User: The target is bacterial 6-carboxy-5,6,7,8-tetrahydropterin synthase: MYKLVITSKFSAAHRLVDYPGACARIHGHNWTVKVTVAAKDVDDNGMVVDLVELKRHIDACVDQFDHRVLNDVPPFDRLNPTSENIAKYLYDFISERIDIKVEEVQVAEVDDYAVIFSPPND

The starting nanobody, numbered sequentially along its chain, is: QVQLVESGGGLVQTGDSLRLSCAASGRTFTNYPTGWFRQAPGKERELVAAIKAVNGKKYYADFAKGRFTISRDNAKNMLYLRMSSLKPEDTAVYYCAAPANVIFSLSPSSFKYWGQGTQVTVSS

Predicted complex (target, then binder):
Amino acid sequence: MYKLVITSKFSAAHRLVDYPGACARIHGHNWTVKVTVAAKDVDDNGMVVDLVELKRHIDACVDQFDHRVLNDVPPFDRLNPTSENIAKYLYDFISERIDIKVEEVQVAEVDDYAVIFSPPND
Amino acid sequence: QVQLVESGGGLVQTGDSLRLSCAASGRTFTNYPTGWFRQAPGKERELVAAIKAVNGKKYYADFAKGRFTISRDNAKNMLYLRMSSLKPEDTAVYYCAAPANVIFSLSPSSFKYWGQGTQVTVSS
């Protein structure tokens, strides 16, 4: 089993509706998204996929949030733009657009901590 | 060496059904997106239907929706296209195709391996 990790970033502001403290005010982060994909086999050149092309497609999925206030971008106009909700949304969005197994999506608003979404194995 | 061999083409009448088959060797269909394309005389090759590798989701061109069904049999390493309610406009050479690696579009340029094709002719 090969696992490939693509890092993508976006700069966006957000606020957390009905949350006590500073996070209820609009504030910005340089968000880091790590997408892990998995495959069993390599091609005739010994590669699972062209990583530059994979990164281009993942960056295109993430770019919808770049230079935005997340609360103005669907689905975060209806859903609090927490790292948990962003990770799950990006997991679904990317999985629909690339034909390689997405293992997990990690979202970090700061370097100190991150949220990972992966679907249950049931 | 990936090799694809289509079969099941022929001459049929408008309204008939036909099932195309594609046998693969050298690789299994479950590991790669695979699809059916067609080419009418004087026209460019166009997608008919495809199955994605990971989730098995099926994609159909607009002209095929509701009339054609793509499927695969992993045990036999076979890809199928069941065509119903055939029309003269469906007359073409039908090709089975597979890519070299992971692809990001279903255009013909994304596919490396092609069968020799099987002729389908639909008379009025």
């Amino acid at each position: 089993m090969y696992k490939l990790v693509i890092t993508s970033k976006f700069s966006a502001a957000h606020r957390l509706v009905d949350y006590p403290g500073a996070c209820a005010r609009i504030h910005g982060h340089n968000w880091t998204v790590k997408v892990t994909v998995a495959a069993k086999d390599v091609d005739d050149n010994g590669m699972v996929v062209d990583l530059v092309e994979l990164k281009r497609h993942i960056d295109a999925c993430v770019d919808q949030f770049d230079h935005r206030v997340l609360n103005d971008v669907p689905p975060f106009d209806r859903l609090n733009p927490t790292s948990e909700n962003i990770a799950k949304y990006l997991y679904d969005f990317i999985s629909e657009r690339i034909d390689i197994k997405v293992e997990e999506v990690q979202v970090a608003e700061v370097d100190d901590y991150a949220v990972i979404f992966s679907p249950p194995n049931d | 060496q990936v090799q694809l061999v289509e079969s099941g083409g022929g001459l049929v009448q408008t309204g008939d059904s036909l099932r195309l088959s594609c046998a693969a060797s050298g690789r299994t269909f479950t590991n790669y997106p695979t699809g059916w394309f067609r080419q009418a005389p004087g026209k460019e090759r166009e997608l008919v239907a495809a199955i994605k590798a990971v989730n098995g989701k099926k994609y159909y061109a607009d002209f095929a929706k509701g009339r054609f069904t793509i499927s695969r049999d992993n045990a036999k390493n076979m890809l199928y296209l069941r065509m119903s309610s055939l029309k003269p406009e469906d007359t073409a050479v039908y090709y089975c195709a597979a890519p070299a690696n992971v692809i990001f579009s279903l255009s013909p340029s994304s596919f490396k391996y092609w069968g020799q094709g099987t002729q389908v002719t639909v008379s009025s």

Expert: All structures and outcomes here are computed predictions about the interface, not measurements.

User: In the first round, is predicted binding to the target worse or better with Val54Tyr?

Expert: Neither; it is about the same. The edit puts a large aromatic ring in place of a small branched side chain in the binder's CDR2. Neither version docks reliably, so there are no trustworthy contacts to compare, and the starting design stays.

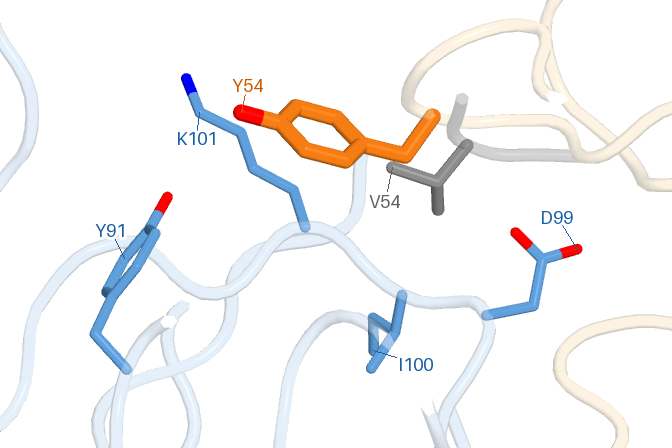
Val54Tyr is shown with the old side chain in gray, the new one in orange, and target Tyr91, Asp99, Ile100 and Lys101 in blue. Dashes in these pictures mark polar contacts in a single prediction; the text goes by what most predictions agree on, which may be fewer bonds.

User: True or false: compared with the best design so far, Lys57Tyr + Phe104Thr changes predicted binding very little.

Expert: False; predicted binding deteriorates. CDR2 loses a positive charge, and CDR3 trades an aromatic ring for a small polar group. The binder's placement is uncertain before and after, so contacts cannot explain the drop, and neither edit can be singled out.

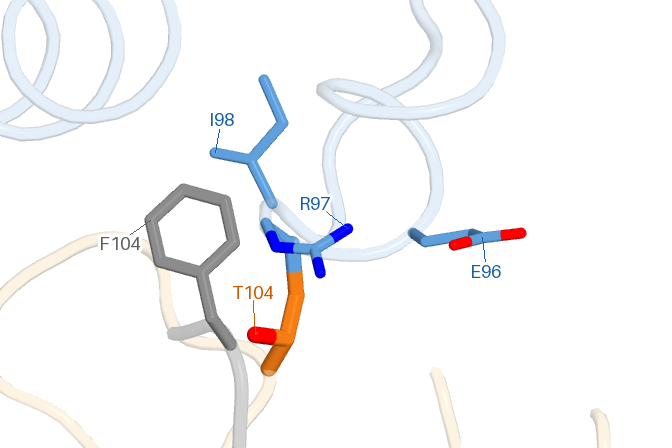
Phe104Thr is shown with target Glu96, Arg97 and Ile98, the old binder laid onto the new pose.

User: In the computational model, does Tyr32Val tighten or loosen the complex?

Expert: Neither; the modelled complex is about as tight as before. The contacts of the original CDR1 tyrosine are uncertain, and the smaller valine makes no consistent contact with the target. The edit is set aside.

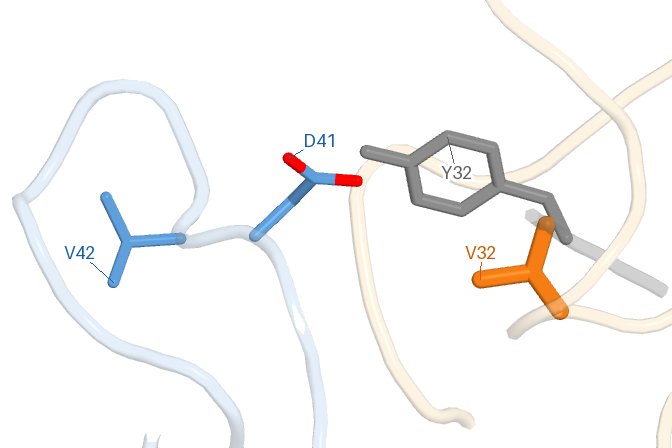
Tyr32Val is shown with target Asp41 and Val42.

User: Is binding expected to be worse or better with Ala100Asp + Phe104Gly?

Expert: Worse. Both edits are in CDR3, one adding a negative charge and the other removing a ring and making the backbone more flexible. Either could be costly, but with no dependable pose for either design, the cause stays open.

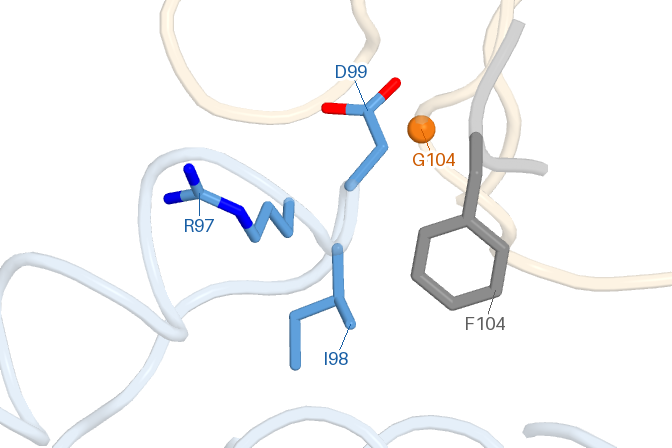
Phe104Gly is shown with target Arg97, Ile98 and Asp99, the old binder laid onto the new pose.

User: True or false: Val54Asp + Tyr113Met makes little difference to computed binding.

Expert: False; computed binding gets worse. A hydrophobic CDR2 residue becomes acidic, and a CDR3 aromatic becomes a flexible methionine. The model again fails to settle on a placement, so no particular contact accounts for the loss.

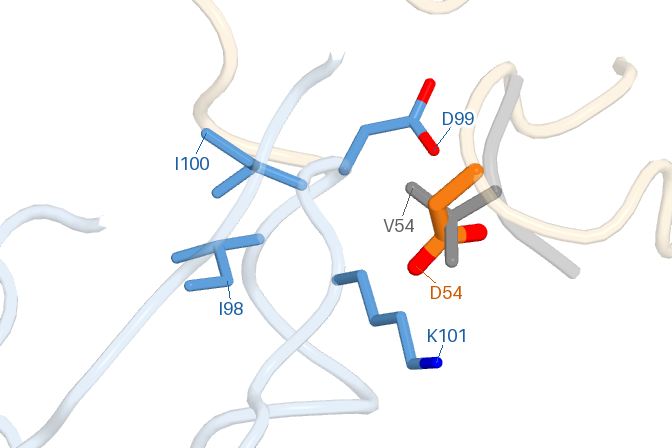
Val54Asp is shown with target Ile98, Asp99, Ile100 and Lys101.

User: Does Thr30Ser + Ala53Val tighten or loosen the modelled complex?

Expert: Neither; the prediction is essentially unchanged. These are modest changes in size, removing a methyl group in CDR1 and adding branching in CDR2. The docking remains unresolved, and the starting design is still the best design so far.

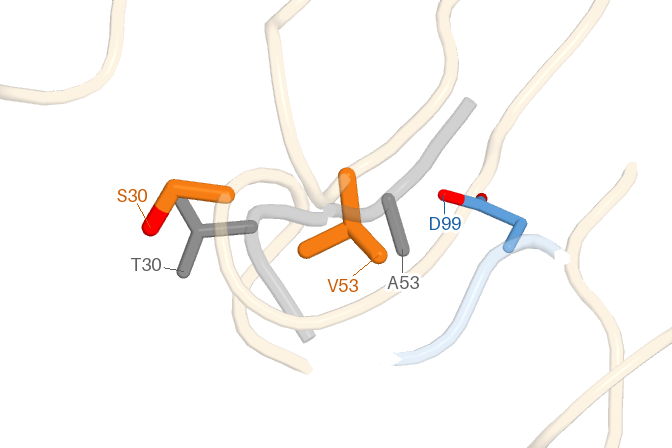
Thr30Ser + Ala53Val is shown with target Asp99.

User: Is predicted binding worse or better with Arg27Leu + Ala100Arg?

Expert: Neither; it stays about level. The old contacts are unknown, but the new Arg100 in CDR3 forms a salt bridge with Glu53 on a target helix, while Leu27 in CDR1 finds no lasting partner. The charges complement each other, yet the pair brings no net gain and is not kept.

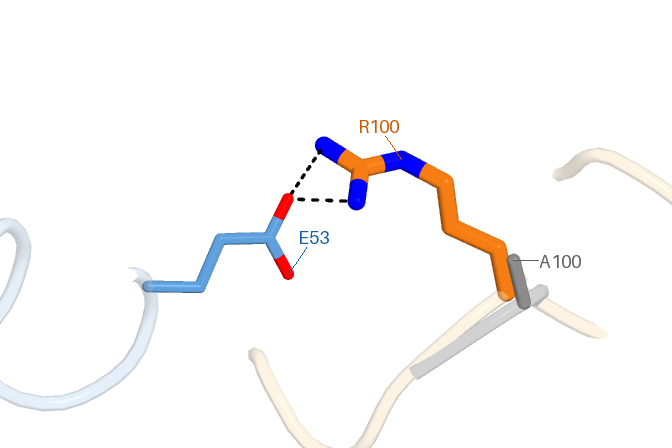
Ala100Arg is shown with target Glu53, the old binder laid onto the new pose.

User: True or false: Lys52Leu + Phe104Val changes predicted binding very little.

Expert: True. CDR2 swaps a charge for a hydrophobic group, and the CDR3 ring becomes a smaller side chain that is still hydrophobic. Valine may be better tolerated at binder position 104 than threonine or glycine, but each comes with a different second edit and none gives a reliable pose, so that inference is weak.

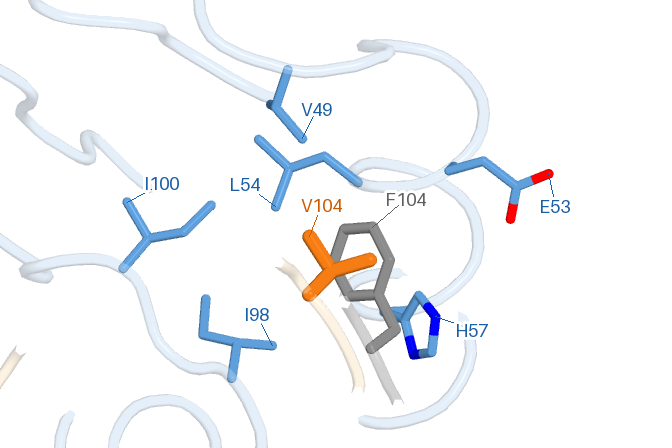
Phe104Val is shown with target Val49, Glu53, Leu54, His57, Ile98 and Ile100.

User: In the model, does Asn101Thr tighten or loosen the complex?

Expert: Neither; modelled binding is about the same. The original CDR3 asparagine has no assignable contacts, whereas the threonine rests against target loop residues Asp43 and Val48 and hydrogen-bonds to the Val48 backbone. Its methyl and hydroxyl suit that mixed surface, but bring no overall advantage here, so the starting design stays.

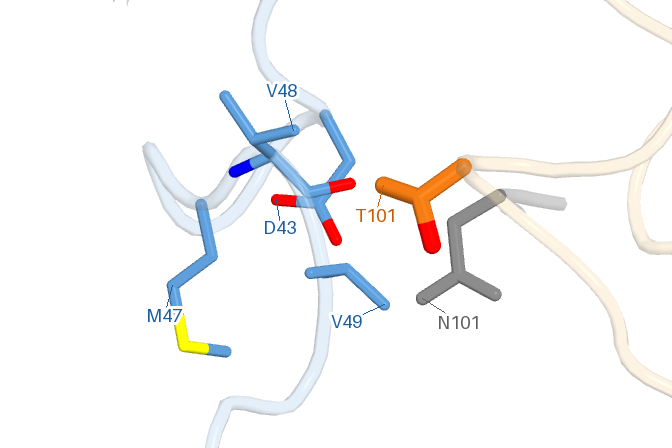
Asn101Thr is shown with target Asp43, Met47, Val48 and Val49.

User: Is computed binding worse or better with Pro33Ala + Gly56Asp?

Expert: Better. Where the placement was uncertain, Ala33 in CDR1 now grazes target Asp99, while Asp56 in CDR2 has no regular contact. Replacing proline frees a backbone NH and relaxes a constraint, which may help the loop settle against the target, though the two edits are not tested apart. Both carry forward into the new best design so far.

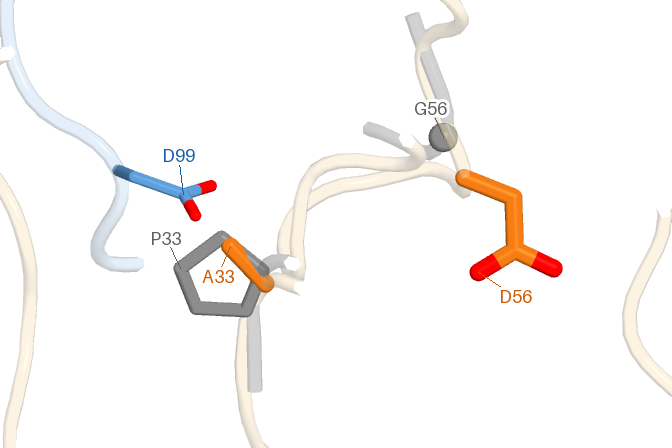
Pro33Ala + Gly56Asp is shown with target Asp99.

User: True or false: compared with that design, Asn31Arg + Asn101Thr changes predicted binding very little.

Expert: False; predicted binding improves, and both edits are kept. In CDR1, Asn31 hydrogen-bonds to target Asp41; the longer arginine instead lies against Asp41 and bonds to the backbone of target Val42. A positive side chain plausibly suits this acidic loop. In CDR3, Thr101 keeps the hydrogen bond and packing that asparagine has with target Asp43. Asn101Thr alone is neutral in the starting design, which hints that the arginine matters, but the background has since changed.

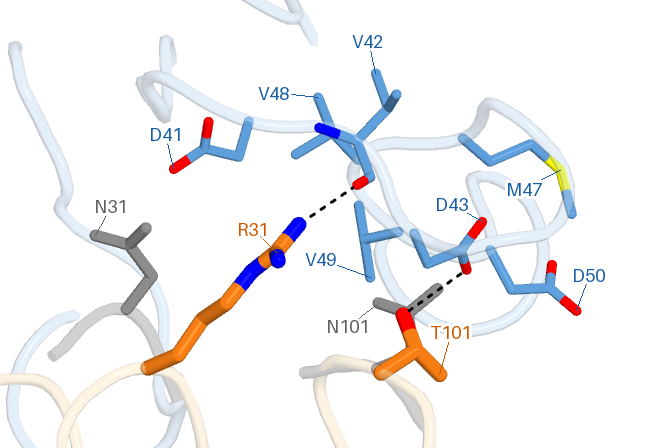
Asn31Arg + Asn101Thr is shown with target Asp41, Val42, Asp43 and Val48.

User: Does Arg31Tyr + Val102Trp tighten or loosen the modelled complex?

Expert: It loosens the modelled complex greatly. Beforehand, binder Arg31 engages target Asp41 and Val42, and Val102 in CDR3 sits against target Val49. Afterward, the binder no longer docks convincingly at all. Tryptophan may be too bulky for the valine's place, the arginine's charge may be missed, or both. The pair is dropped.

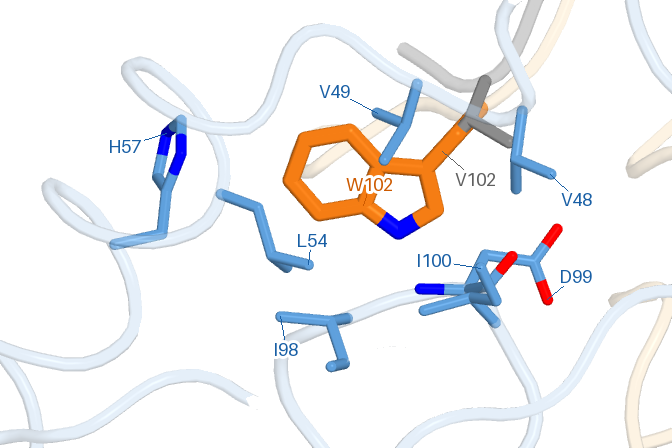
Val102Trp is shown with target Val48, Val49, Leu54, His57, Ile98, Asp99 and Ile100.

User: Is predicted binding worse or better with Phe111Tyr?

Expert: Better, and it carries forward. The edit adds a hydroxyl to a CDR3 ring that makes no persistent target contact in either form, but the binder shifts position. Its Lys52 gains hydrogen bonds to the backbone of target Ser95 and Ile98, and its Arg31 moves a hydrogen bond from the backbone of target Val42 to that of Val48. Binder Thr101 loses both its bond and its packing with target Asp43.

The benefit appears indirect, perhaps through a change in how CDR3 folds. Lysine is well suited to exposed backbone carbonyls at the end of a helix, which may favor the new position.

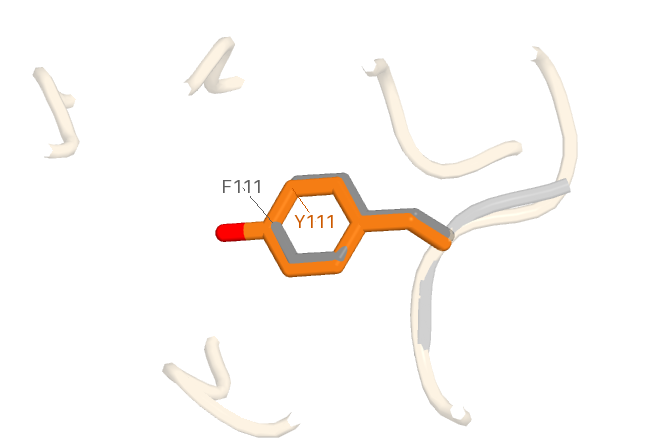
Phe111Tyr is shown with the old binder laid onto the new pose and no target residue close enough to draw.

User: True or false: Ile103Lys leaves computed binding much as it is.

Expert: False; computed binding weakens, so isoleucine stays. Ile103 in CDR3 fits against Glu53 and His57 on a target helix, while lysine keeps only His57 and forms no salt bridge with Glu53. Elsewhere, binder Lys52 loses its bond to the target Ile98 backbone, binder Tyr59 its packing with target Glu96, and binder Thr101 its bond to target Glu53. This suggests that a branched hydrophobic side chain here helps seat the wider interface.

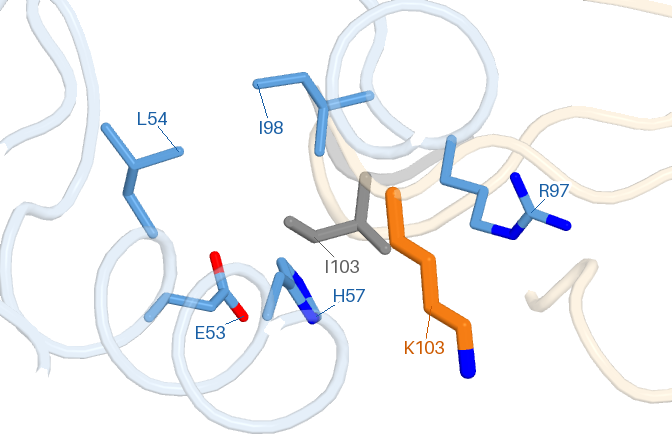
Ile103Lys is shown with target Glu53, Leu54, His57, Arg97 and Ile98.

User: In the model, does Lys58Thr + Pro99Arg tighten or loosen the complex?

Expert: It tightens the modelled complex, and both edits join the best design so far. Neither position 58 in CDR2 nor position 99 in CDR3 touches the target consistently, before or after. The visible gain is that binder Val102 now also presses against target Asp99. Removing proline might let CDR3 adjust, but the contacts do not establish which edit is responsible.

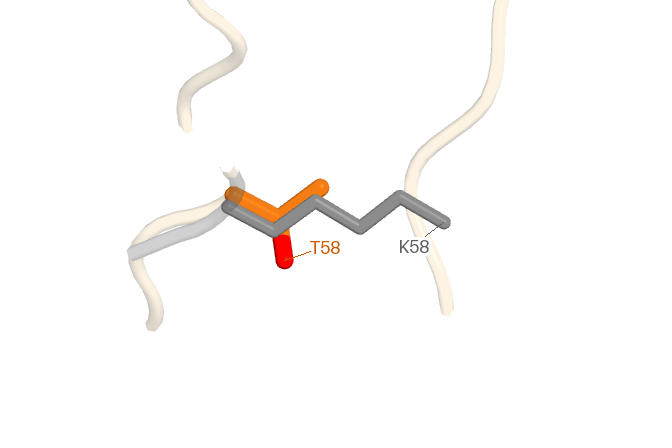
Lys58Thr is shown with no target residue close enough to draw.

User: Is binding expected to be worse or better with Arg31Asn + Val102Leu?

Expert: Much worse. Binder Arg31 now lies against target Asp43, a contact the shorter, neutral asparagine loses. Binder Val102 nestles among target Val49, Asp99 and Ile100. Leucine keeps Val49, Ile100 and the backbone hydrogen bond with Asp99, but trades packing against Asp99 for Val48. Losing the hold on the acidic loop or lengthening a closely fitted side chain could each hurt, and this round cannot separate them. Neither edit is kept.

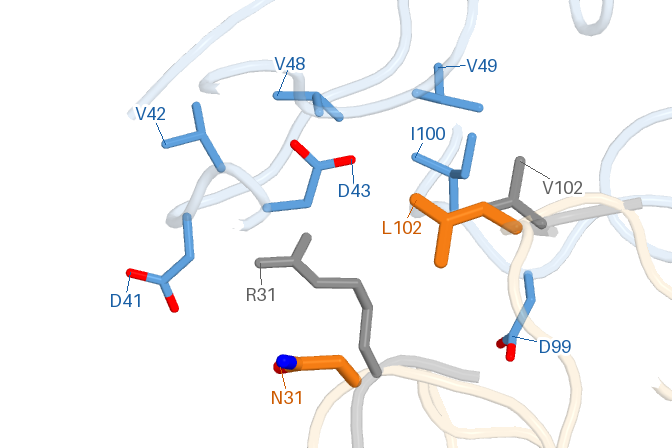
Arg31Asn + Val102Leu is shown with target Asp43, Val48, Val49, Asp99 and Ile100.

User: True or false: compared with the best design so far, Ile103Glu + Phe104Tyr changes predicted binding very little.

Expert: False; predicted binding deteriorates sharply. In CDR3, Ile103 contacts target Glu53, Leu54 and His57, whereas glutamate retains only His57 and may be repelled by Glu53. Tyr104 preserves the phenylalanine's backbone hydrogen bond with target Arg97, but leans on Arg97 in place of Ile98. Hydrogen bonds also vanish from binder Lys52, Tyr59 and Thr101 to target Ile98, Glu96 and Glu53, respectively. The resemblance to Ile103Lys suggests that charge at binder position 103 is unfavorable, although the tyrosine may contribute.

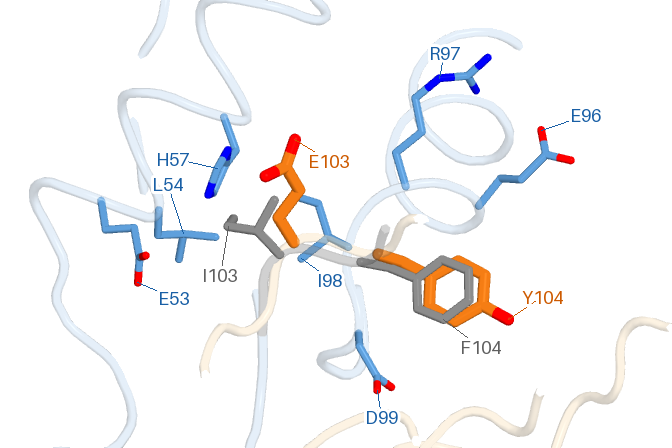
Ile103Glu + Phe104Tyr is shown with target Glu53, Leu54, His57, Glu96, Arg97 and Ile98.

User: Which design comes out best overall?

Expert: The one carrying Asn31Arg + Pro33Ala + Gly56Asp + Lys58Thr + Pro99Arg + Asn101Thr + Phe111Tyr. It is predicted to bind far better than the start, with a confidently modelled interface. Its sequence is: QVQLVESGGGLVQTGDSLRLSCAASGRTFTRYATGWFRQAPGKERELVAAIKAVNDKTYYADFAKGRFTISRDNAKNMLYLRMSSLKPEDTAVYYCAARATVIFSLSPSSYKYWGQGTQVTVSS

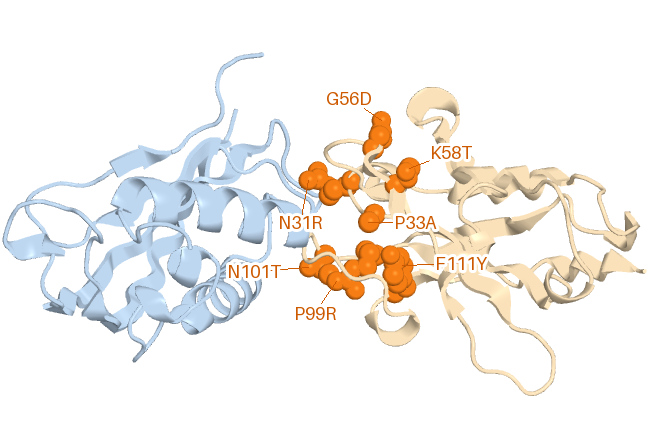
The whole final complex is shown with the target in pale blue, the binder in pale orange and the side chains that differ from the start as orange spheres.

User: What does this target want from a binder?

Expert: The predictions favor a hydrophobic stretch in CDR3: Val102 against target Val49, Asp99 and Ile100, Ile103 against target Glu53, Leu54 and His57, and Phe104 against target Ile98. The backbone of this stretch pairs with that of target Arg97 and Asp99, and the small polar Thr101 beside it bonds to target Glu53.

Around that core, they favor positive charges and hydrogen-bond donors. Binder Arg31 meets target Asp43, binder Lys52 bonds to the backbone of target Ser95, Glu96 and Ile98, and binder Lys57 and Tyr59 hold Glu96 through a salt bridge and a hydrogen bond. The backbones of binder Ala33, Ala53 and Val54 all bond to target Asp99. Away from the contact surface, tyrosine is favored at binder position 111, and the prolines at 33 and 99 each disappear in an improving pair.

The predictions argue against charge at binder position 103. With less certainty, because those edits come in pairs, they also argue against replacing the binder's Arg31, enlarging its Val102, or turning its Phe104 into glycine or a more polar residue.